Our target is a DUF1491 domain-containing protein from Novispirillum itersonii, with this sequence: MSELRLNSKLRVQALIRSCAARDVFAAVVTSGDPDRGAVLVKLNLFAEGCQVLVQGRTVEGVVHWRLGTGPAPVPEAEADAFIDRQRTYDEDLWVVELENPKAVFDLFVVED

Our starting binder is a nanobody, with this sequence: QVQLQESGGGLEQPGGSLRLSCATSGVISSAVSVGWYRQAPGKQRELVATFTIGLGPLYADFVEGRFTISRDNAKNTVYLQMNGLRPEDTAVYYCHAGIYDREAGVTRHYWGQGTQVTVSS

This is the structural model for those sequences.
Amino acid sequence: MSELRLNSKLRVQALIRSCAARDVFAAVVTSGDPDRGAVLVKLNLFAEGCQVLVQGRTVEGVVHWRLGTGPAPVPEAEADAFIDRQRTYDEDLWVVELENPKAVFDLFVVED
Amino acid sequence: QVQLQESGGGLEQPGGSLRLSCATSGVISSAVSVGWYRQAPGKQRELVATFTIGLGPLYADFVEGRFTISRDNAKNTVYLQMNGLRPEDTAVYYCHAGIYDREAGVTRHYWGQGTQVTVSS
């Protein structure tokens, strides 16, 4: 849980509203557990490929993101395979896809 | 083919109400997003309200509780009840559906032709 105040559903909701305010399409493609579900964000960069962000927490409890498929964009099939693999381990995951999300990159504090 | 047809627009006074309807071609249950956008002349199209998987209805901040999105799955229709209309609500309102194509891994976007809402100043 990011901070003690927000559950997973509220974080996904806030993300989608923030994207919409900046003219970035974002949608839930798989819903997860509303209280505790981890969140995967698929960044669809179209011709540049895809990246997948995996939500985590620091020891201090601060929400951050890591690049689950590595620092460079990968083909969409590779991103989808990574996501499918994560879902086999955790059926409570949320999957959110953002299209052409450069205007919202500052919403994500990425470790590494 | 996915088809979206809006109706219910018109001219209103400030503080008035309108109800917009969007007849869909049976796509509500398969859509990751279905709802309403608007575009005023010279401005970018912006989200008004949408249903999304897992979240229920979402509203843009400017709605300020004045609009309510609803749906009738039996009629494949999405509605936008607009109350407390203001001159700045003047725009063309578009029905939108996003349908996730799992084979291609992309969302396909479908738009209606739009319905004009005009709120006199």

We number residues sequentially along each chain, without an antibody scheme. The structures, and every verdict on whether a change helps or harms binding, are computed rather than measured.

Now the site. The target offers a stretch of strand running through Ala27, Val28 and Val29, with Phe25 just before it, and a helix bearing Lys9, Val12, Gln13, Ile16, Arg17 and Ala20. The nanobody meets the strand region with all three of its CDR loops, and the helix with CDR2 and the framework residue Leu47. Each variant is made from, and compared with, the best design so far, which I call the parent sequence.

We begin in CDR2 with I53Y, and predicted binding to the target improves. The binder's Ile53 rests against target Val28 alone, whereas the tyrosine keeps that contact and extends along the strand to Val29 and Thr30. A broad, flat ring probably covers this surface better than a compact, branched side chain. We carry Tyr53 forward in the parent sequence.

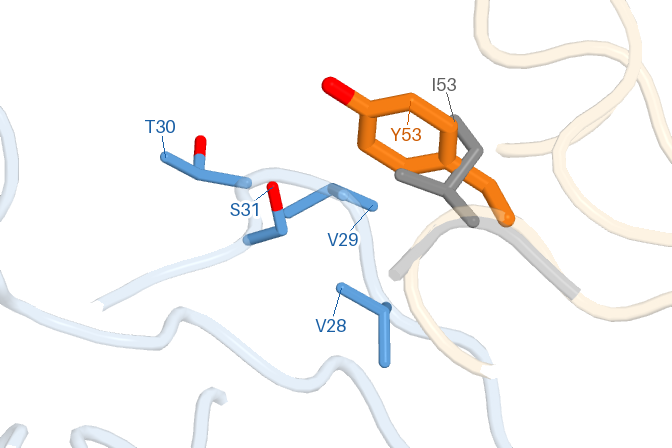
The I53Y change, with the old side chain in gray, the new one in orange, and target Val28, Val29, Thr30 and Ser31 in blue. Throughout, dashed lines are the polar contacts of just the one model drawn; the text counts only contacts that most of the models share.

Following Y59W, further along CDR2, the computed affinity turns out far lower. The binder's Tyr59 has a backbone hydrogen bond with target Arg17, while the tryptophan makes no lasting contact with the target. Tryptophan has the same backbone atoms to offer, so I infer that its bulkier ring disturbs how this segment sits. We keep Tyr59.

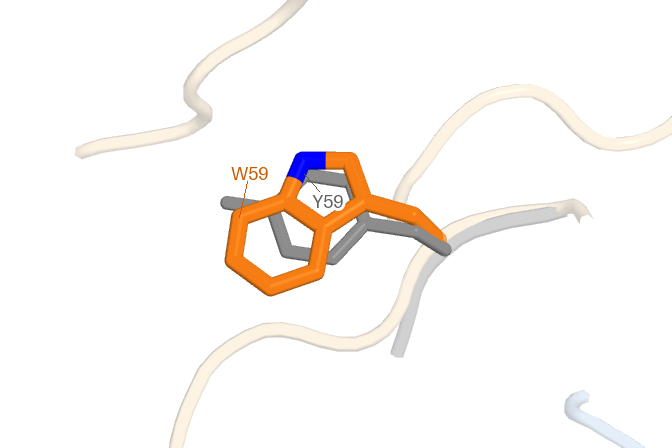
The Y59W change, with the old binder overlaid on the new pose and no target residue near enough to draw.

Moving to CDR3, our calculations indicate that H109L strongly disfavors complex formation. The binder's His109 lies against target Phe25 and Glu99 and hydrogen bonds to that glutamate. Leucine touches target Phe25, Ala27, Val29 and Glu97, but its side chain cannot form a hydrogen bond. The pose also shifts: binder Val32 moves from target Ala27 to Val29 and Thr30, binder Ser33 trades target Phe25 for a hydrogen bond to the Val28 backbone, and binder Tyr53 leaves target Val28. The new contacts apparently cannot make up for losing a polar partner beside the target's glutamates.

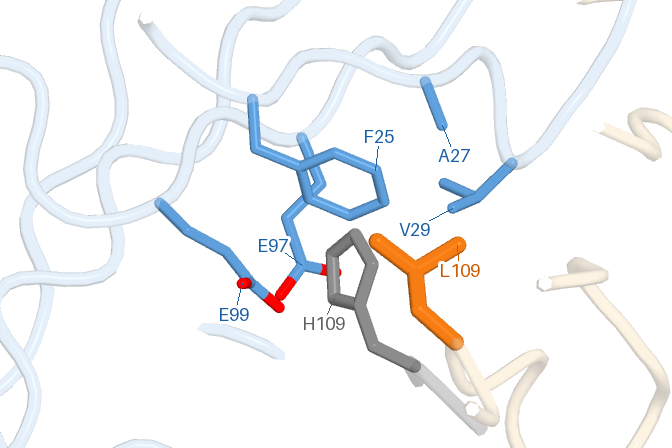
The H109L change near target Phe25, Ala27, Val29, Glu97 and Glu99, with the old binder overlaid on the new pose.

For variant L58N, the expected outcome is a much looser binder than the parent sequence. Leu58, in CDR2, sits against Gln13 and Ile16 on the target helix. With asparagine, no reliable bound arrangement emerges, so we have no new contacts to inspect. The two side chains are similar in size, which suggests that the trouble is a polar amide facing the greasy surface of target Ile16.

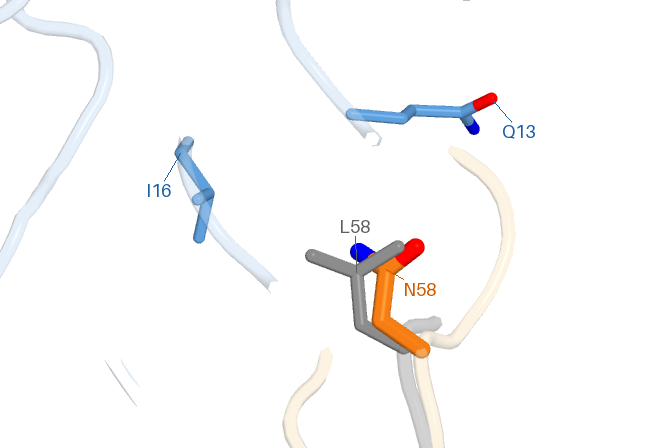
The L58N change, placed on the parent's pose beside target Gln13 and Ile16.

Next come two CDR2 changes together, Y53K and L55W, after which modelled binding is sharply reduced. In the parent, binder Leu55 nestles among target Lys9, Val12, Gln13, Val28 and Trp94, where helix and strands meet. The variant finds no convincing way to dock. Tryptophan may be too large for that space, and lysine gives up the ring lying along the strand, but we cannot divide the blame.

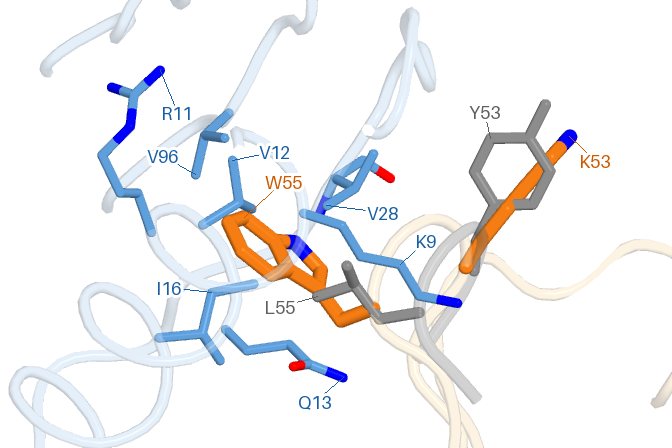
The L55W and Y53K changes on the parent's pose, with target residues including Lys9, Val12, Gln13, Ile16 and Val28.

In CDR1, predicted affinity following S33F turns out much lower. The binder's small Ser33 lies against target Phe25. You might imagine two aromatic rings stacking here, but the variant's placement on the target becomes uncertain. Probably the gap that accommodates a serine is too narrow for a phenyl ring.

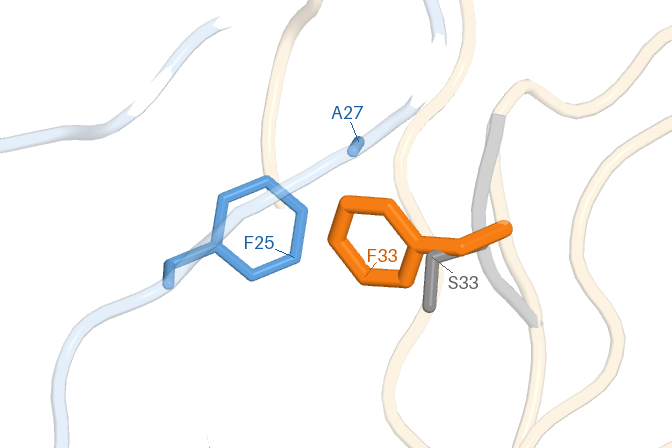
The S33F change, superimposed on the parent's pose near target Phe25 and Ala27.

When V32W is paired with L55R, our calculations indicate that the complex is heavily disfavored. The binder's Val32 normally meets target Ala27, and its Leu55 occupies the largely nonpolar niche we just saw. Neither replacement can be placed with confidence. Extra bulk against the strand could be responsible, as could a long, charged arginine close to target Lys9.

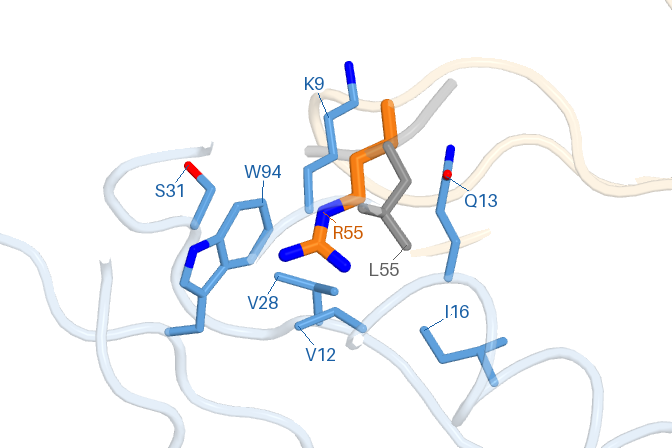
The L55R change on the parent's pose, with target residues including Lys9, Val12, Gln13, Val28 and Trp94.

The variant combining G54W and Y100F is predicted to bind far more loosely than the parent sequence. Binder Gly54 only grazes target Lys9, Ser31 and Trp94, while binder Tyr100 leans on target Val29. We get no dependable structure for the new complex. Replacing glycine with the largest side chain is chemically more drastic than removing a hydroxyl, so I suspect position 54, though this pair cannot establish that.

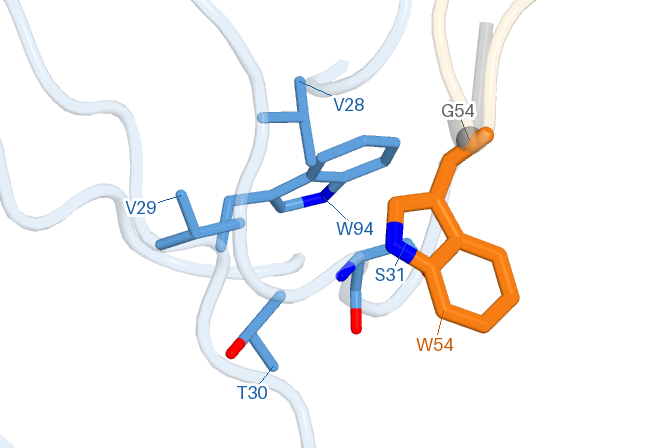
The G54W change, set on the parent's pose beside target Val28, Val29, Thr30, Ser31 and Trp94.

After Y53L with L55E, computed binding to the target falls steeply. The parent's contacts, from Tyr53 to the target strand and from Leu55 to the niche beside it, give way to an undefined pose. Glutamate might seem a partner for target Lys9, but it would also have to shed water next to target Val12, Val28 and Trp94. That cost may combine with the loss of the tyrosine ring.

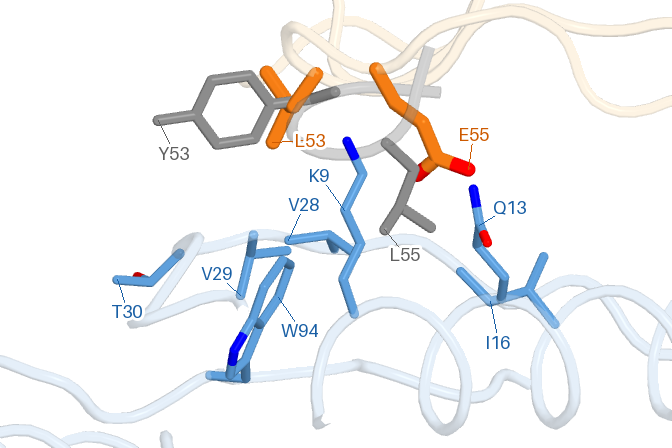
The L55E and Y53L changes on the parent's pose, with target residues including Lys9, Gln13, Val28, Val29 and Trp94.

Following L58F and T107G, the modelled affinity turns out far lower. Binder Leu58 contacts Gln13 and Ile16 on the target helix, and Thr107, in CDR3, contacts target Phe25. With both replaced, the nanobody has no settled position. Phenylalanine may fit the helix poorly despite being hydrophobic, while glycine removes a side chain and may loosen the loop.

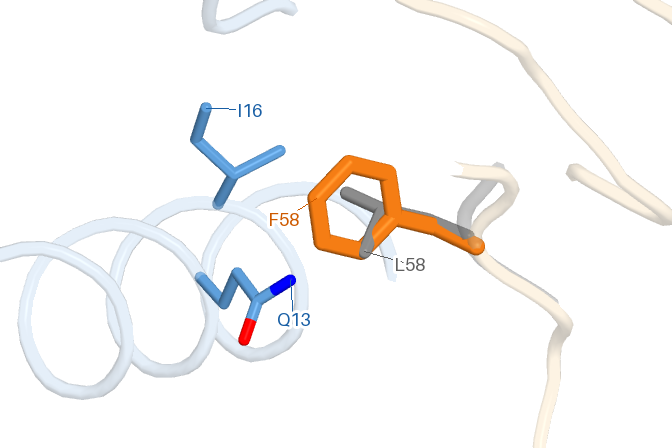
The L58F change, overlaid on the parent's pose next to target Gln13 and Ile16.

Now take two binder glycines at once, with G54T and G105N: our calculations indicate that the pair strongly disfavors binding. Gly54 sits at the very surface of the target, and Gly105 makes a backbone hydrogen bond to target Lys42. The variant yields no trustworthy pose. Glycine permits backbone turns that are difficult for most residues, so either loop could be strained.

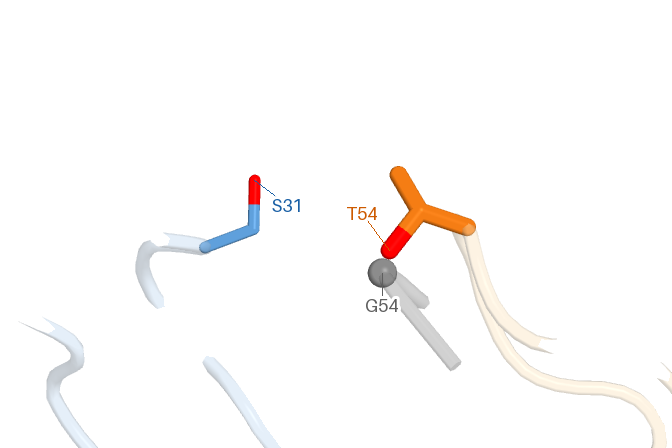
The G54T change, placed on the parent's pose near target Ser31.

For the variant carrying Y53I and E103G, the prediction is a looser binder than the parent sequence. Back as isoleucine, binder residue 53 touches only target Val28 and gives up Val29 and Thr30. Binder residue 103 has no persistent target contact as either glutamate or glycine. This mirrors our first variant, so the lost ring plausibly explains the result, although the glycine could contribute.

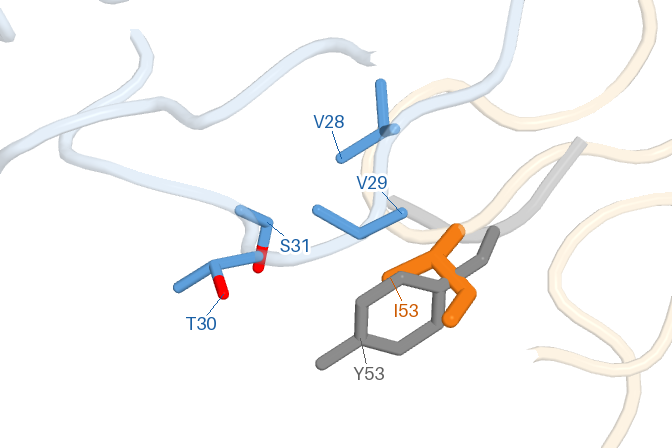
The Y53I change beside target Val28, Val29, Thr30 and Ser31.

After L55T on its own, predicted binding is greatly reduced. The binder's leucine reaches in among target Val12, Val28 and Trp94, and with threonine we cannot say where the nanobody sits. Threonine is shorter, more polar and branched next to the backbone, so it probably leaves that niche poorly filled. Here position 55 alone accounts for the loss.

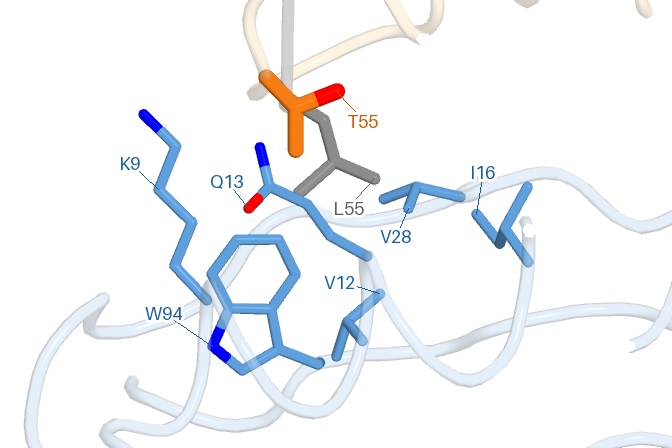
The L55T change on the parent's pose, among target Lys9, Val12, Gln13, Ile16, Val28 and Trp94.

At the same position, computed affinity following L55Q turns out much lower. Glutamine is long enough to reach the target surface that leucine covers, yet no clear docking results. Length, then, seems insufficient. Taken with tryptophan, arginine, glutamate and threonine, this suggests that the niche needs both leucine's size and its nonpolar character.

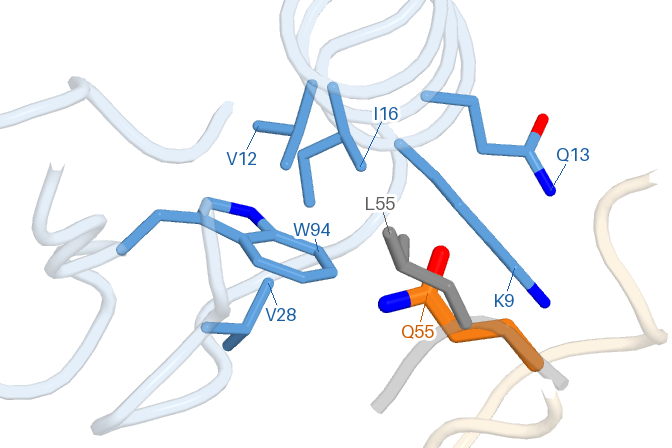
The L55Q change, superimposed on the parent's pose with target Lys9, Val12, Gln13, Ile16, Val28 and Trp94.

For S33A together with Y100Q, our calculations indicate that complex formation is disfavored. Binder Ala33 still meets target Phe25, as the serine does. Binder Gln100, however, only brushes target Val29 and Glu97, where the tyrosine lies properly against Val29. The backbone hydrogen bond from binder Gly105 to target Lys42 also disappears. These losses point toward CDR3, though neither change is tested alone.

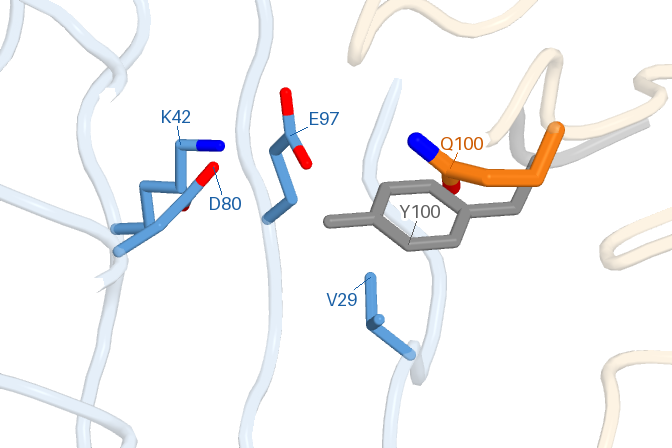
The Y100Q change with target Val29, Lys42, Asp80 and Glu97.

Variant G54V is expected to hold the target far more loosely than the parent sequence does. Binder Gly54 merely skims target Lys9, Ser31 and Trp94, yet putting valine there is enough to leave the pose unresolved. As the tryptophan and threonine variants also suggest, this position may lack room for a side chain, or may need glycine's backbone freedom. A residue can matter while touching very little.

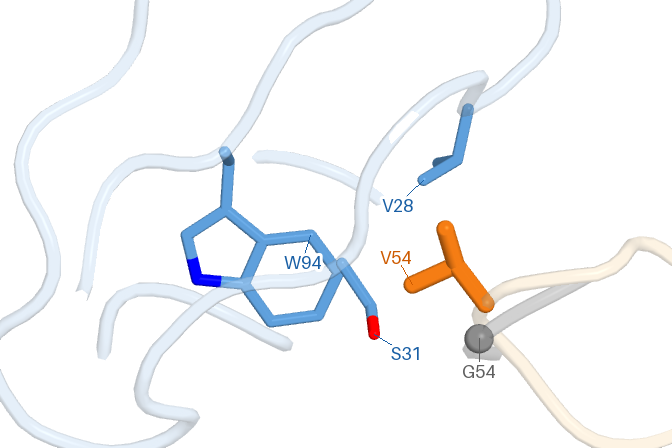
The G54V change, set on the parent's pose near target Val28, Ser31 and Trp94.

After Y53R and L58K, modelled binding drops a long way. The binder's Tyr53 and Leu58 cover largely nonpolar patches around target Val28 and Ile16, and their charged replacements produce no credible complex. The target helix already carries Lys9 and Arg17, so repulsion may add to the loss of hydrophobic contact.

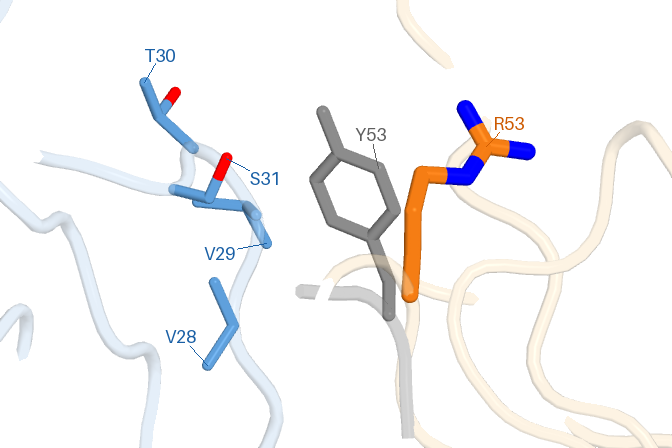
The Y53R change on the parent's pose, alongside target Val28, Val29, Thr30 and Ser31.

Back in CDR3, predicted affinity following T107L turns out far lower. The leucine retains threonine's contact with target Phe25 and adds one with Glu97. Elsewhere, though, binder Val32 loses target Ala27, binder Ser33 loses target Phe25, and binder Arg102 comes close to target Arg87, another positive charge. The larger side chain seems to gain its local contact at the expense of the surrounding fit.

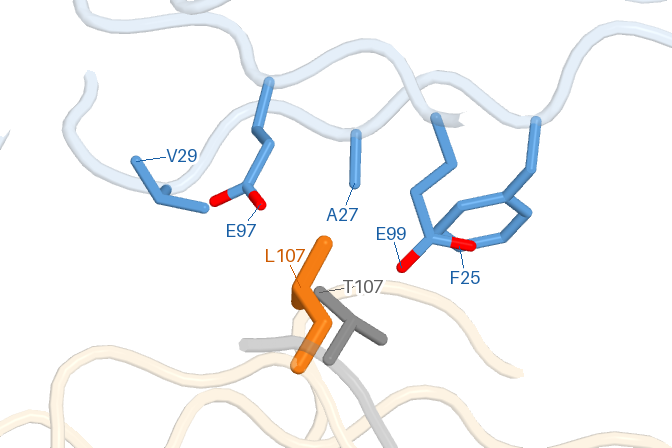
The T107L change among target Phe25, Ala27, Val29, Glu97 and Glu99.

Adding P57N and G105P to the parent sequence, which still differs from the start only at Tyr53, favors complex formation in our calculations. Binder residue 57 has no stable target contact before or after. Binder Pro105 gives up glycine's backbone hydrogen bond to target Lys42 and only just reaches target Asp84, so the local contacts do not explain the gain. The pose shifts, however. Binder Val32 moves from target Ala27 to Val28 and Val29, and the framework's Tyr37 meets target Phe25, while binder Ser33 leaves that ring and binder Tyr53 leaves target Val28. Removing a proline from one loop and adding one to another may reshape them for a better seat. We cannot credit either change alone, and both are carried forward.

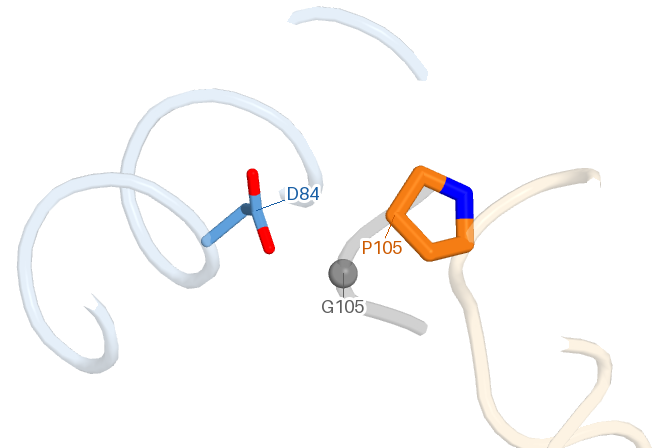
The G105P change near target Asp84, with the old binder overlaid on the new pose.

The best design overall therefore carries I53Y, P57N and G105P, and has this sequence: QVQLQESGGGLEQPGGSLRLSCATSGVISSAVSVGWYRQAPGKQRELVATFTYGLGNLYADFVEGRFTISRDNAKNTVYLQMNGLRPEDTAVYYCHAGIYDREAPVTRHYWGQGTQVTVSS

It is predicted to bind far better than the starting nanobody, and its interface is modelled with confidence. Around the main contacts, binder Val106 rests on target Asp80 and binder Gln44 on target Asp23. One possible liability is that binder Glu46 also lies near that negatively charged aspartate.

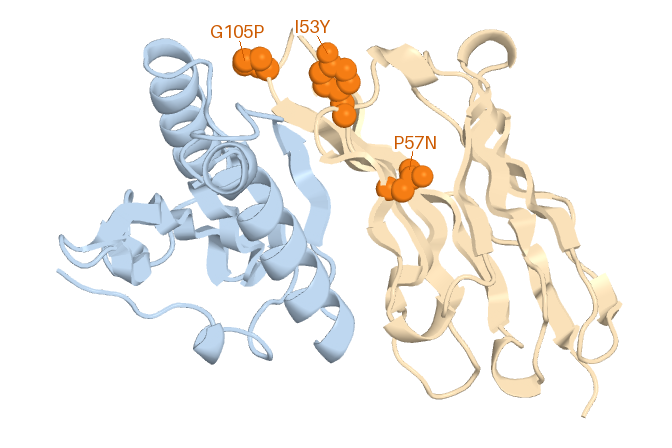
The whole final complex, with the target in pale blue, the binder in pale orange, and the side chains changed by I53Y, P57N and G105P as orange spheres.

So what does this target want from a binder? Along its helix, the predictions favor medium-sized, nonpolar side chains: binder Leu55 beside target Val12 and Trp94, and binder Leu58 against target Gln13 and Ile16. They favor keeping the binder's Gly54, and its Tyr59 with the backbone hydrogen bond to target Arg17. At binder position 53 they prefer tyrosine, although in the final pose its contact is a backbone hydrogen bond to target Ser31, and binder Val32 and Thr52 cover target Val28.

Around target Phe25, the favored design gathers the rings of binder Tyr37, His96, His109 and Trp111. The predictions also favor polar groups nearby: binder His109 ends up hydrogen bonded to target Glu97, and binder Thr107 to the backbone of target Val29, and leucine fares badly at both positions.

They argue against polar replacements for the two CDR2 leucines, and against added bulk at binder positions 33, 54 and 107. Charges at binder positions 53, 55 and 58 also look unpromising, though they appear only in paired changes. What the predictions favor is preserving those closely fitting residues while adjusting the loops that present them.